A binder for this site has to reach hydrophobic side chains that lie among charged ones, covering the first kind without stranding the second away from water. The target, a DUF3887 domain-containing protein from the Bacteroidota/Chlorobiota group, presents this mixture across helices, strands and loops.

The target's sequence is: MKKLNLILGLIIFSAFFANTKAQTTKEALTQVLEFSKAKKFAEAAPLIAYDGTDETKKFKAAFNAKDENDLNSVKRICKKIKALVDISDSYEIGAQTEIEKDGIKWFVTEVGFKSGNQSLKTVFSFVKINDKFLLGDVD

The starting binder, a nanobody of 117 residues, is: QVQLVESGGGLVQSGDSLRLSCTASGRTFRIYAGGWYRQAPGKRRELVADIKILGITNYADSVKGRFTISRDNTKDTVYLQMNSLKPEDTAVYYCNAAWGLASPPYWGKGTQVTVSS

Here is the predicted structure of the unmutated complex.
């Protein structure tokens, strides 16, 4: 049974990765929300697109959790996101759309943060780098 | 090290147009987000318009249809086109800009706009 379960898991896992649109943007967004809520900044860093002072890395790599300046940047971003999660009872992740701007393809998702009968809409925008979705904007 | 310099302010008459410019100097960074704020005497600084990395713009209700924000990253400049100016638009106009999601905003020193009746 263990051998069969492993093979089935690997097949499902491989097929799931081949379909990056359905699985990766929503999954990446969920992980960023959860790591931000939990203040797991080092775990969030590889999910966030670098946009610091090194132009050679801007929107081309993730933040590096081992770099102190990068980790501080991630901490600031995650604190903004944590504030949204903390004021809400639940959130709904909307449909993904795609926008091209200045030679960069953006994968854009609206999240509704709900508290009672009120909802705050926030837009999370991702870039795709090496088959991974990295957060690049929160509006 | 990075400085924001506003220009284009001045004294004009009601109904006139002005174009404010805000240019980043020191380093040639792509402006991630830019905005214009204003402060009249005795009032708090208020948002006039902003523009985000994807080009989405927001405007205060009092300026919608009259003011237009734009950005030219080849010149590291954010613009505010102000049409149909009113005496109520009299204020010091400040730009801000950020160059990353984690970046604190940088602020200019402001430029005076005075609209006479």
């Amino acid at each position: 049974m263990k051998k069969l379960n492993l093979i089935l898991g690997l097949i499902i896992f491989s097929a799931f990765f081949a379909n990056t649109k359905a699985q990766t943007t929503k999954e990446a967004l969920t992980q960023v929300l959860e790591f931000s809520k939990a203040k797991k900044f080092a775990e969030a860093a590889p999910l966030i697109a670098y946009d610091g002072t090194d132009e050679t890395k801007k929107f081309k790599a993730a933040f590096n959790a081992k770099d102190e300046n990068d980790l501080n940047s991630v901490k600031r971003i995650c604190k903004k996101i944590k504030a949204l999660v903390d004021i809400s009872d639940s959130y709904e992740i909307g449909a993904q759309t795609e926008i091209e701007k200045d030679g960069i393809k953006w994968f854009v998702t609206e999240v509704g943060f709900k508290s009672g009968n009120q909802s705050l809409k926030t837009v999370f925008s991702f870039v795709k780098i090496n088959d991974k979705f990295l957060l690049g904007d929160v509006d | 090290q990075v400085q924001l310099v506003e220009s284009g302010g001045g004294l004009v008459q009601s109904g006139d147009s002005l174009r404010l410019s805000c240019t980043a100097s020191g380093r040639t960074f792509r402006i991630y987000a830019g905005g214009w704020y204003r402060q009249a005497p005795g009032k708090r600084r208020e948002l006039v318009a902003d523009i985000k990395i994807l080009g989405i713009t927001n405007y205060a209700d009092s300026v919608k249809g009259r003011f237009t924000i734009s950005r030219d990253n080849t010149k590291d400049t954010v613009y505010l086109q102000m049409n149909s100016l009113k005496p109520e638009d009299t204020a010091v106009y400040y730009c801000n800009a950020a160059w990353g999601l984690a970046s604190p905003p940088y602020w200019g020193k402001g430029t005076q706009v005075t609209v006479s009746s």

All structures and outcomes here are computed predictions about the interface, and none is measured. Numbering runs sequentially along each chain and follows no antibody scheme. At the start, the binder's CDR1 loop rests Y32 on target F59 and D137, CDR2 sets I53 and L54 against target W106, and CDR3 brings L101 and A102 to target I77. Each step modifies the working design, the best one so far.

How does L to V at position 54, in CDR2, compare with the starting design in affinity? It is predicted to outperform it by far, and becomes the working design. The shorter valine still lies against target W106. Elsewhere, binder R27 gains contacts with target G52 and T53, the backbone of binder I31 hydrogen-bonds to target K58, and binder R71 no longer sits near the like charge of target K101. The benefit may come from letting the whole binder settle differently.

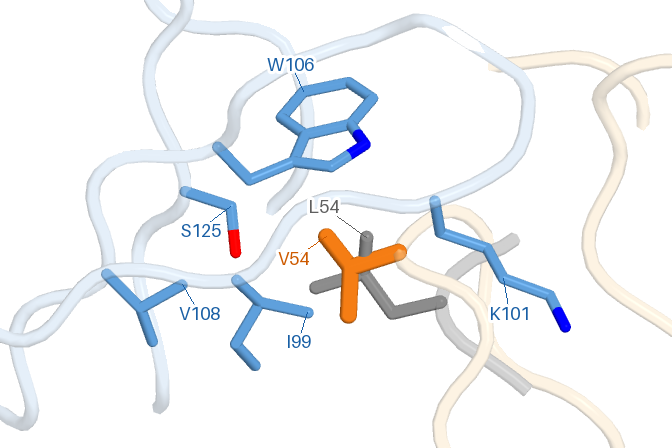
L to V at position 54 is shown near target I99, W106 and V108, with the old side chain gray, the new one orange and target residues blue. The close-ups each come from a single predicted structure, whose polar contacts are dashed; the text counts only contacts that most of the models share.

Do K to N at position 52 and A to H at position 102 make a stronger binder, a weaker one, or no change? A much weaker one, by prediction, and both are discarded. Binder K52 had formed a salt bridge with target D139, while the small A102 fitted against target S73 and I77. The variant cannot be placed reliably, so lost charge pairing and crowding are only possible explanations.

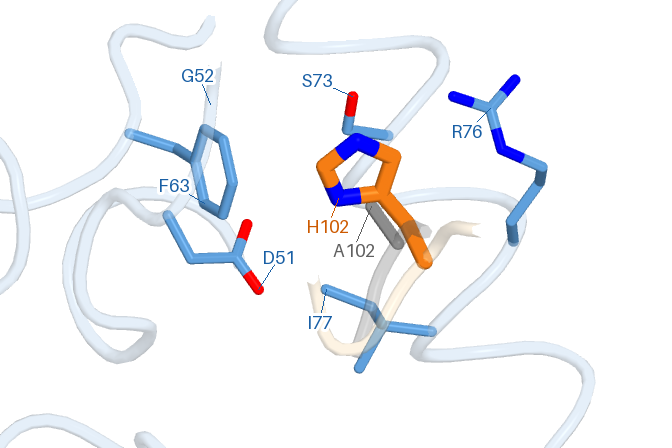
A to H at position 102 is shown with target S73, R76 and I77.

Does binding survive Y to R at position 32, in CDR1, intact? No, it is predicted to weaken sharply, so tyrosine stays. Y32 has no stable contact in the working design, but arginine brings a positive charge close to target K58. Binder R27 also loses its hold on target G52, T53 and E55. In this pose, repulsion may unsettle the loop.

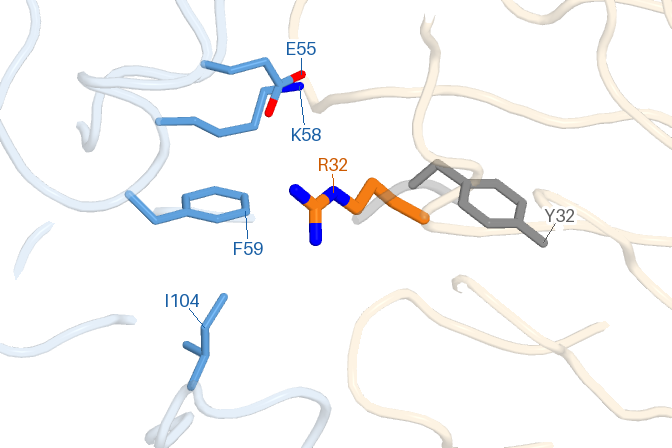
Y to R at position 32 is shown with target E55, K58 and F59.

Would R to N at position 27 with S to M at position 103 bind any differently? Yes, more weakly in the model, and neither is kept. Asparagine gives up the arginine's contacts, including a salt bridge to target E55. Methionine only grazes target T53, much as serine grazed target K80. Binder Y32 gains contact with target K58 and F59 as binder I31 loses it, which apparently does not compensate.

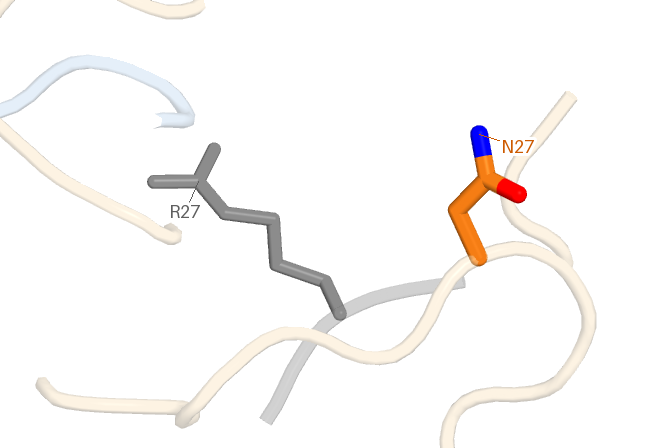
R to N at position 27 is shown with the old binder overlaid on the new pose and no target residue close enough to draw.

How does S to R at position 103, in CDR3, change affinity? It is predicted to lower it, so serine remains. The arginine merely brushes target D51, G52 and T53, forming no salt bridge. Although binder Y32 again meets target K58 and F59, binder R27 loses its contacts with target G52, T53 and E55, which may be the cost.

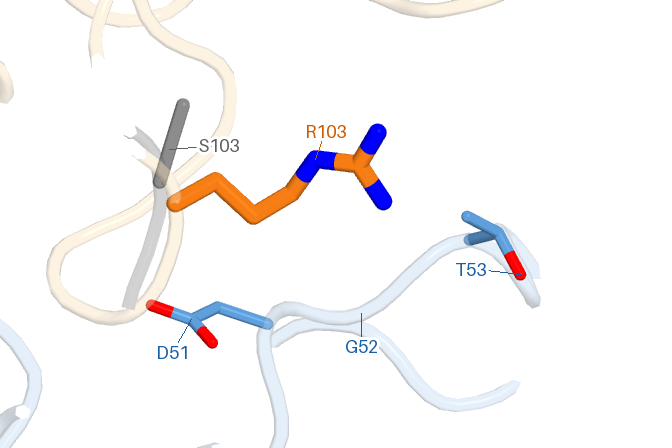
S to R at position 103 is shown with target D51, G52 and T53.

How does a variant with A to S at position 33, I to F at position 53 and S to N at position 103 compare with the working design? It comes out ahead in predicted affinity, and all three substitutions carry forward. F53 keeps the isoleucine's contacts with target F59, W106 and D137, adds target K101, and hydrogen-bonds through its backbone to target D139. S33 lightly touches that same aspartate, while N103 has no regular partner. The pose shifts, with binder R27 letting go and binder Y32 hydrogen-bonding to target D51. An aromatic ring plausibly suits aromatic neighbours, but no substitution can be credited alone.

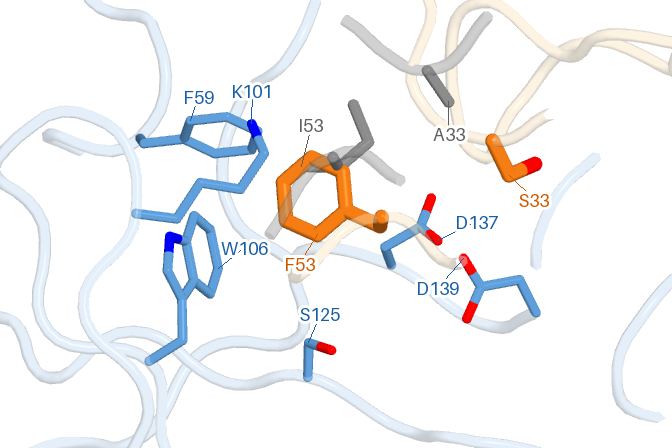
I to F at position 53 and A to S at position 33 are shown with target F59, W106 and D139.

Where do K to L at position 52, V to F at position 54 and L to I at position 101 together belong: stronger, weaker or unchanged? Far weaker, the prediction says, and the working design stands. With no trustworthy pose, only the old contacts offer clues. Binder K52 had hydrogen-bonded to the backbone of target D139, which a leucine side chain cannot do. V54 had nestled among target I99, W106 and V108, and L101 against target I77, L135 and V138, where different bulk or branching might fit poorly.

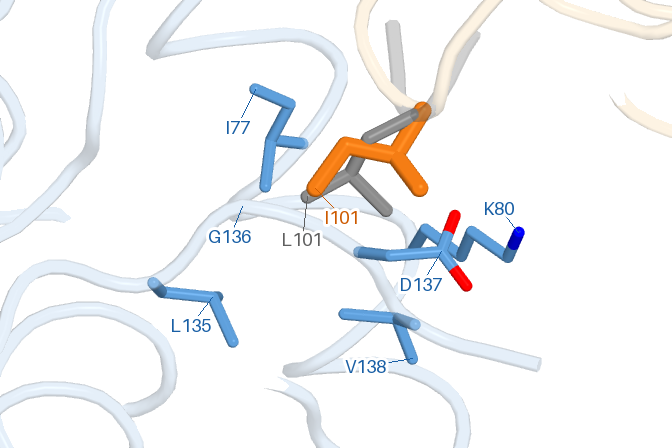
L to I at position 101 is shown with target I77, L135 and V138.

Does binding hold up under Y to H at position 32, I to V at position 56 and L to F at position 101? No, modelled binding weakens greatly, and all are dropped. Histidine trades target D51 and F59 for D137, and the shorter V56 loses target I99. F101 keeps most of the leucine's neighbours and reaches target D51, but binder K52 loses its hydrogen bond and binder V54 leaves target W106. A looser CDR2 may explain the decline.

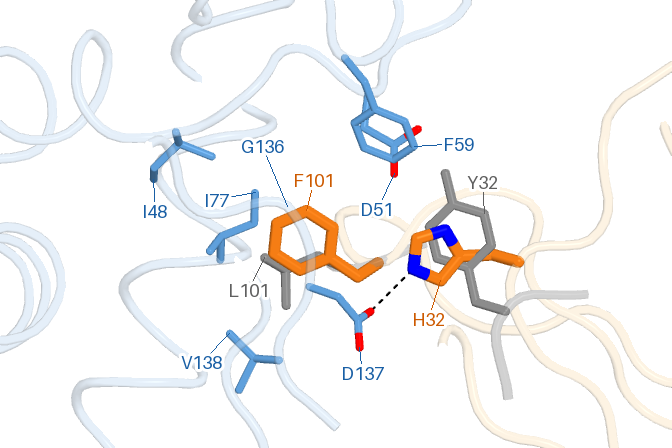
L to F at position 101 and Y to H at position 32 are shown with target D51, F59, I77 and D137.

Would R to K at position 30, K to R at position 52 and V to E at position 54 alter binding? Yes, it is expected to be far weaker, so none is retained. Binder R30 had paired with target D102, and K52 had held target D139. Both replacements keep the charge, whereas E54 introduces a carboxylate where valine met hydrophobic target residues. That makes glutamate a reasonable suspect, though there is no dependable pose to check.

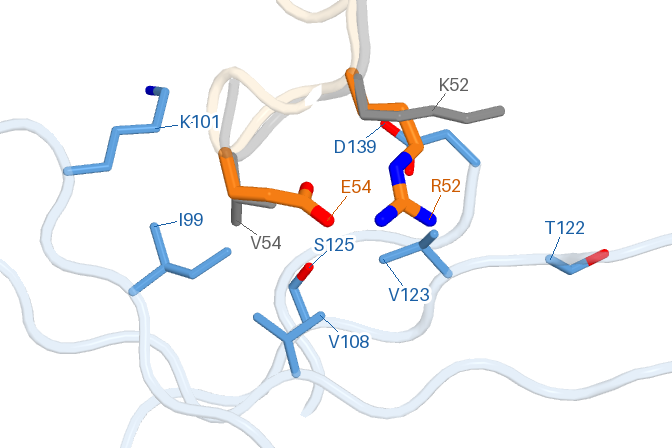
V to E at position 54 and K to R at position 52 are overlaid on the earlier pose, with target I99, V108, V123 and D139.

What do Y to R at position 32 and G to I at position 100 do to affinity? They leave the predicted affinity about the same, and are not adopted. R32 is again near target K58, but now forms salt bridges with target D51 and D137, which may offset the repulsion and the lost ring. I100, like glycine, only skims the target. Both the working design and the accompanying substitution differ from the earlier arginine step, so either could explain the milder result.

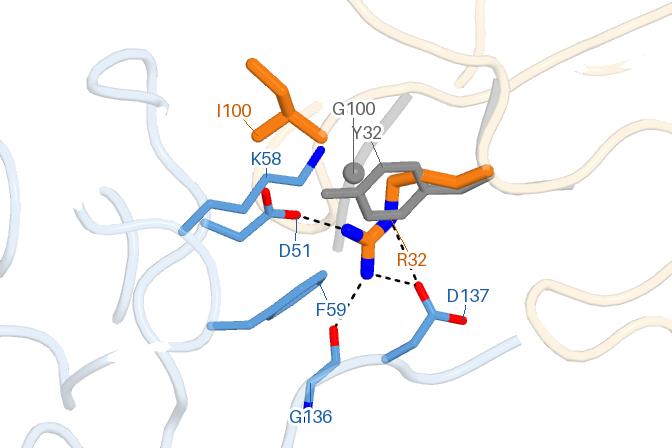
Y to R at position 32 and G to I at position 100 are shown with target D51, K58 and D137.

How do R to G at position 30 and W to F at position 99 measure up to the working design? They surpass it in computed affinity, and both are kept. Glycine removes a salt bridge with target D102, and neither ring at binder position 99 steadily touches the target. The gain seems indirect: the backbones of binder F29 and L101 now hydrogen-bond to target K58 and K80 respectively, perhaps because the loops adjust.

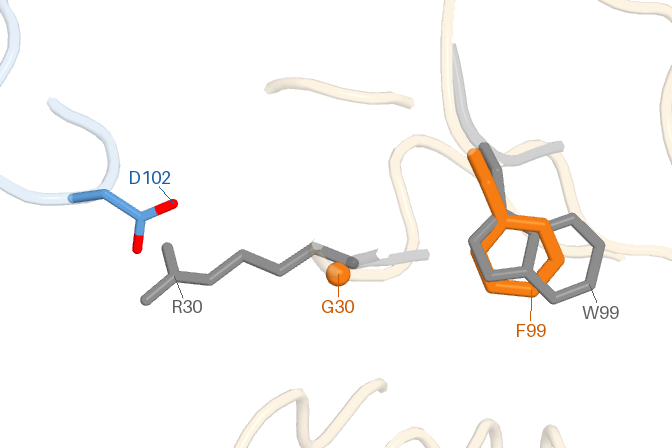
R to G at position 30 and W to F at position 99 are shown with target D102.

Does P to D at position 105, in CDR3, count as stronger, weaker or no change? Stronger, as modelled, and it joins the working design. Neither residue makes lasting contact with the target. Binder S33 settles against target D139, while binder F29 and Y32 release target K58. These contacts do not explain the improvement.

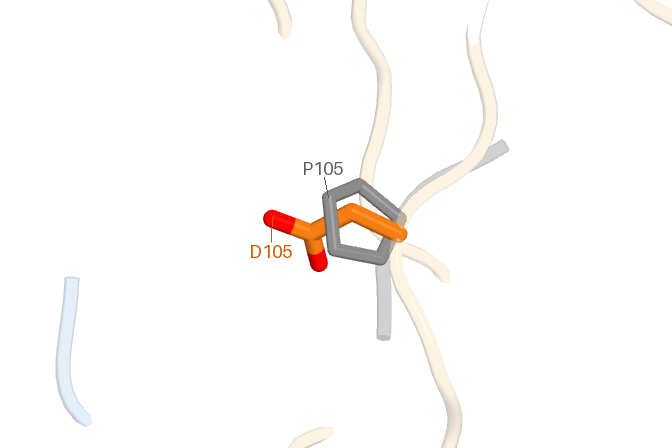
P to D at position 105 is shown with no target residue near enough to draw.

Does binding come through A to R at position 102 intact? Yes, it is predicted to be essentially unchanged, and alanine stays. Arginine preserves the contacts with target S73 and I77 and the backbone hydrogen bond to target R76. It adds a hydrogen bond to the backbone of target D51, but puts its charge near that of R76, and the two effects may cancel.

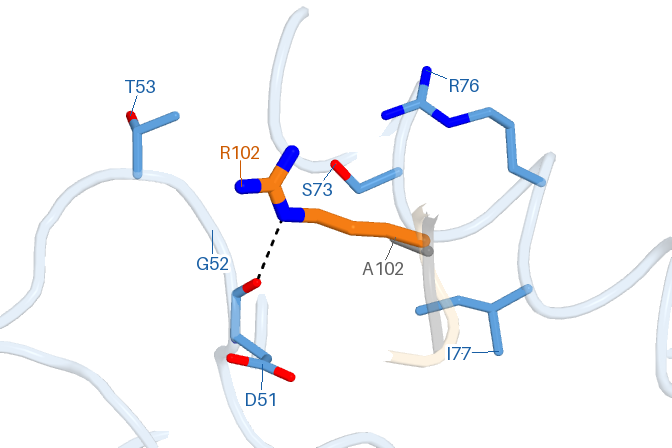
A to R at position 102 is shown with target D51, S73, R76 and I77.

Would Y to Q at position 32 make the design bind differently? Yes, more weakly by prediction, so tyrosine is retained. Glutamine still hydrogen-bonds to target D51, but lacks the ring's close fit against target D51 and F59. This single substitution suggests that tyrosine contributes through its flat surface, which a hydrogen bond alone does not replace.

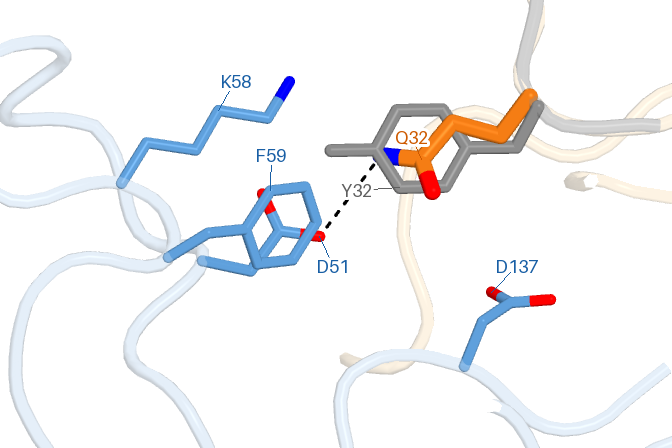
Y to Q at position 32 is shown with target D51 and F59.

How do F to V at position 53 and L to K at position 101 affect affinity? They are predicted to lower it greatly, and both are rejected. V53 loses target K101 and the backbone bond to target D139. The binder's new lysine gains hydrogen bonds and a salt bridge with target D51, but leaves target L135 and V138, while binder Y32 loses its own bond to D51. The new polar contacts probably cannot repay lost packing and the cost of burying a charge.

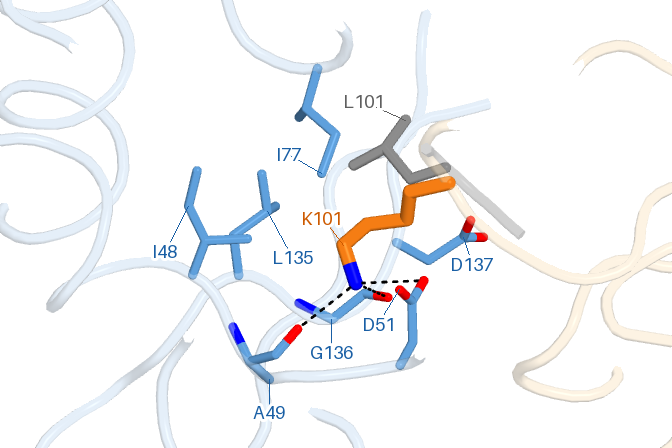
L to K at position 101 is shown with target A49, D51, I77 and L135.

How does F to P at position 53 with L to I at position 101 compare with the working design? It falls far short in predicted affinity, and neither is kept. Proline, which has no backbone NH to donate, touches only target V123 in place of the phenylalanine's partners. I101 stays against target I77 and V138 but loses L135. The pose shifts, bringing binder I31 onto target W106 and taking binder Y32 off target D51 and F59, which suggests a wider disruption of the fit.

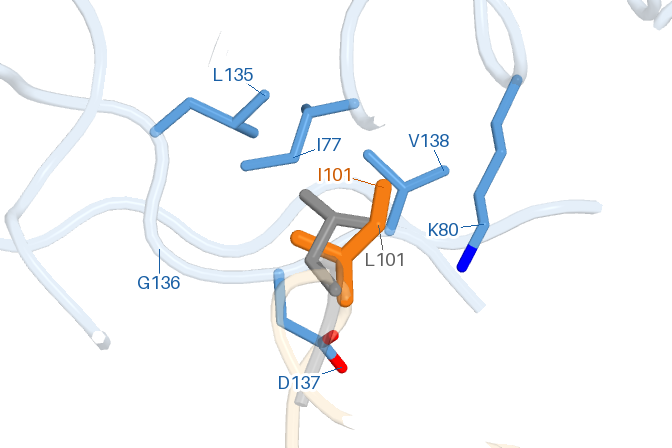
L to I at position 101 is shown with target I77, K80, D137 and V138.

The best design overall carries G30, S33, F53, V54, F99, N103 and D105. It has a confidently modelled interface and is predicted to bind far better than the start.

Its sequence is: QVQLVESGGGLVQSGDSLRLSCTASGRTFGIYSGGWYRQAPGKRRELVADIKFVGITNYADSVKGRFTISRDNTKDTVYLQMNSLKPEDTAVYYCNAAFGLANPDYWGKGTQVTVSS

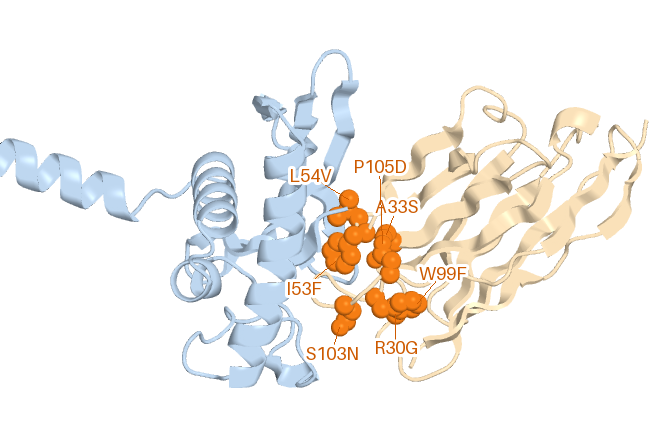
The whole final complex is shown with the target pale blue, the binder pale orange and the side chains that differ from the start as orange spheres.

The predictions favor a binder with well-fitted hydrophobic side chains bordered by hydrogen bonds. In CDR2, that means aromatic F53 against target F59 and W106, compact V54 among target I99, W106 and V108, and I56 on target I99. In CDR3, it means L101 against target I77, L135 and V138, with the loop's backbone bonding to target R76 and K80. Alanine suffices at binder position 102, where arginine is tolerated. Binder Y32 supplies both a ring for target F59 and a hydrogen bond for target D51, while binder S33 and K52 meet target D139. G30, F99 and D105 accompany predicted gains without steady contacts of their own.

The predictions discourage replacing binder K52, F53 or L101: every such variant fares much worse, although each also carries other substitutions. They also argue against charge at binder positions 54 and 101, with the same caveat, and against long side chains at 103. At position 32, they disfavor glutamine, and arginine that approaches target K58 without acidic partners.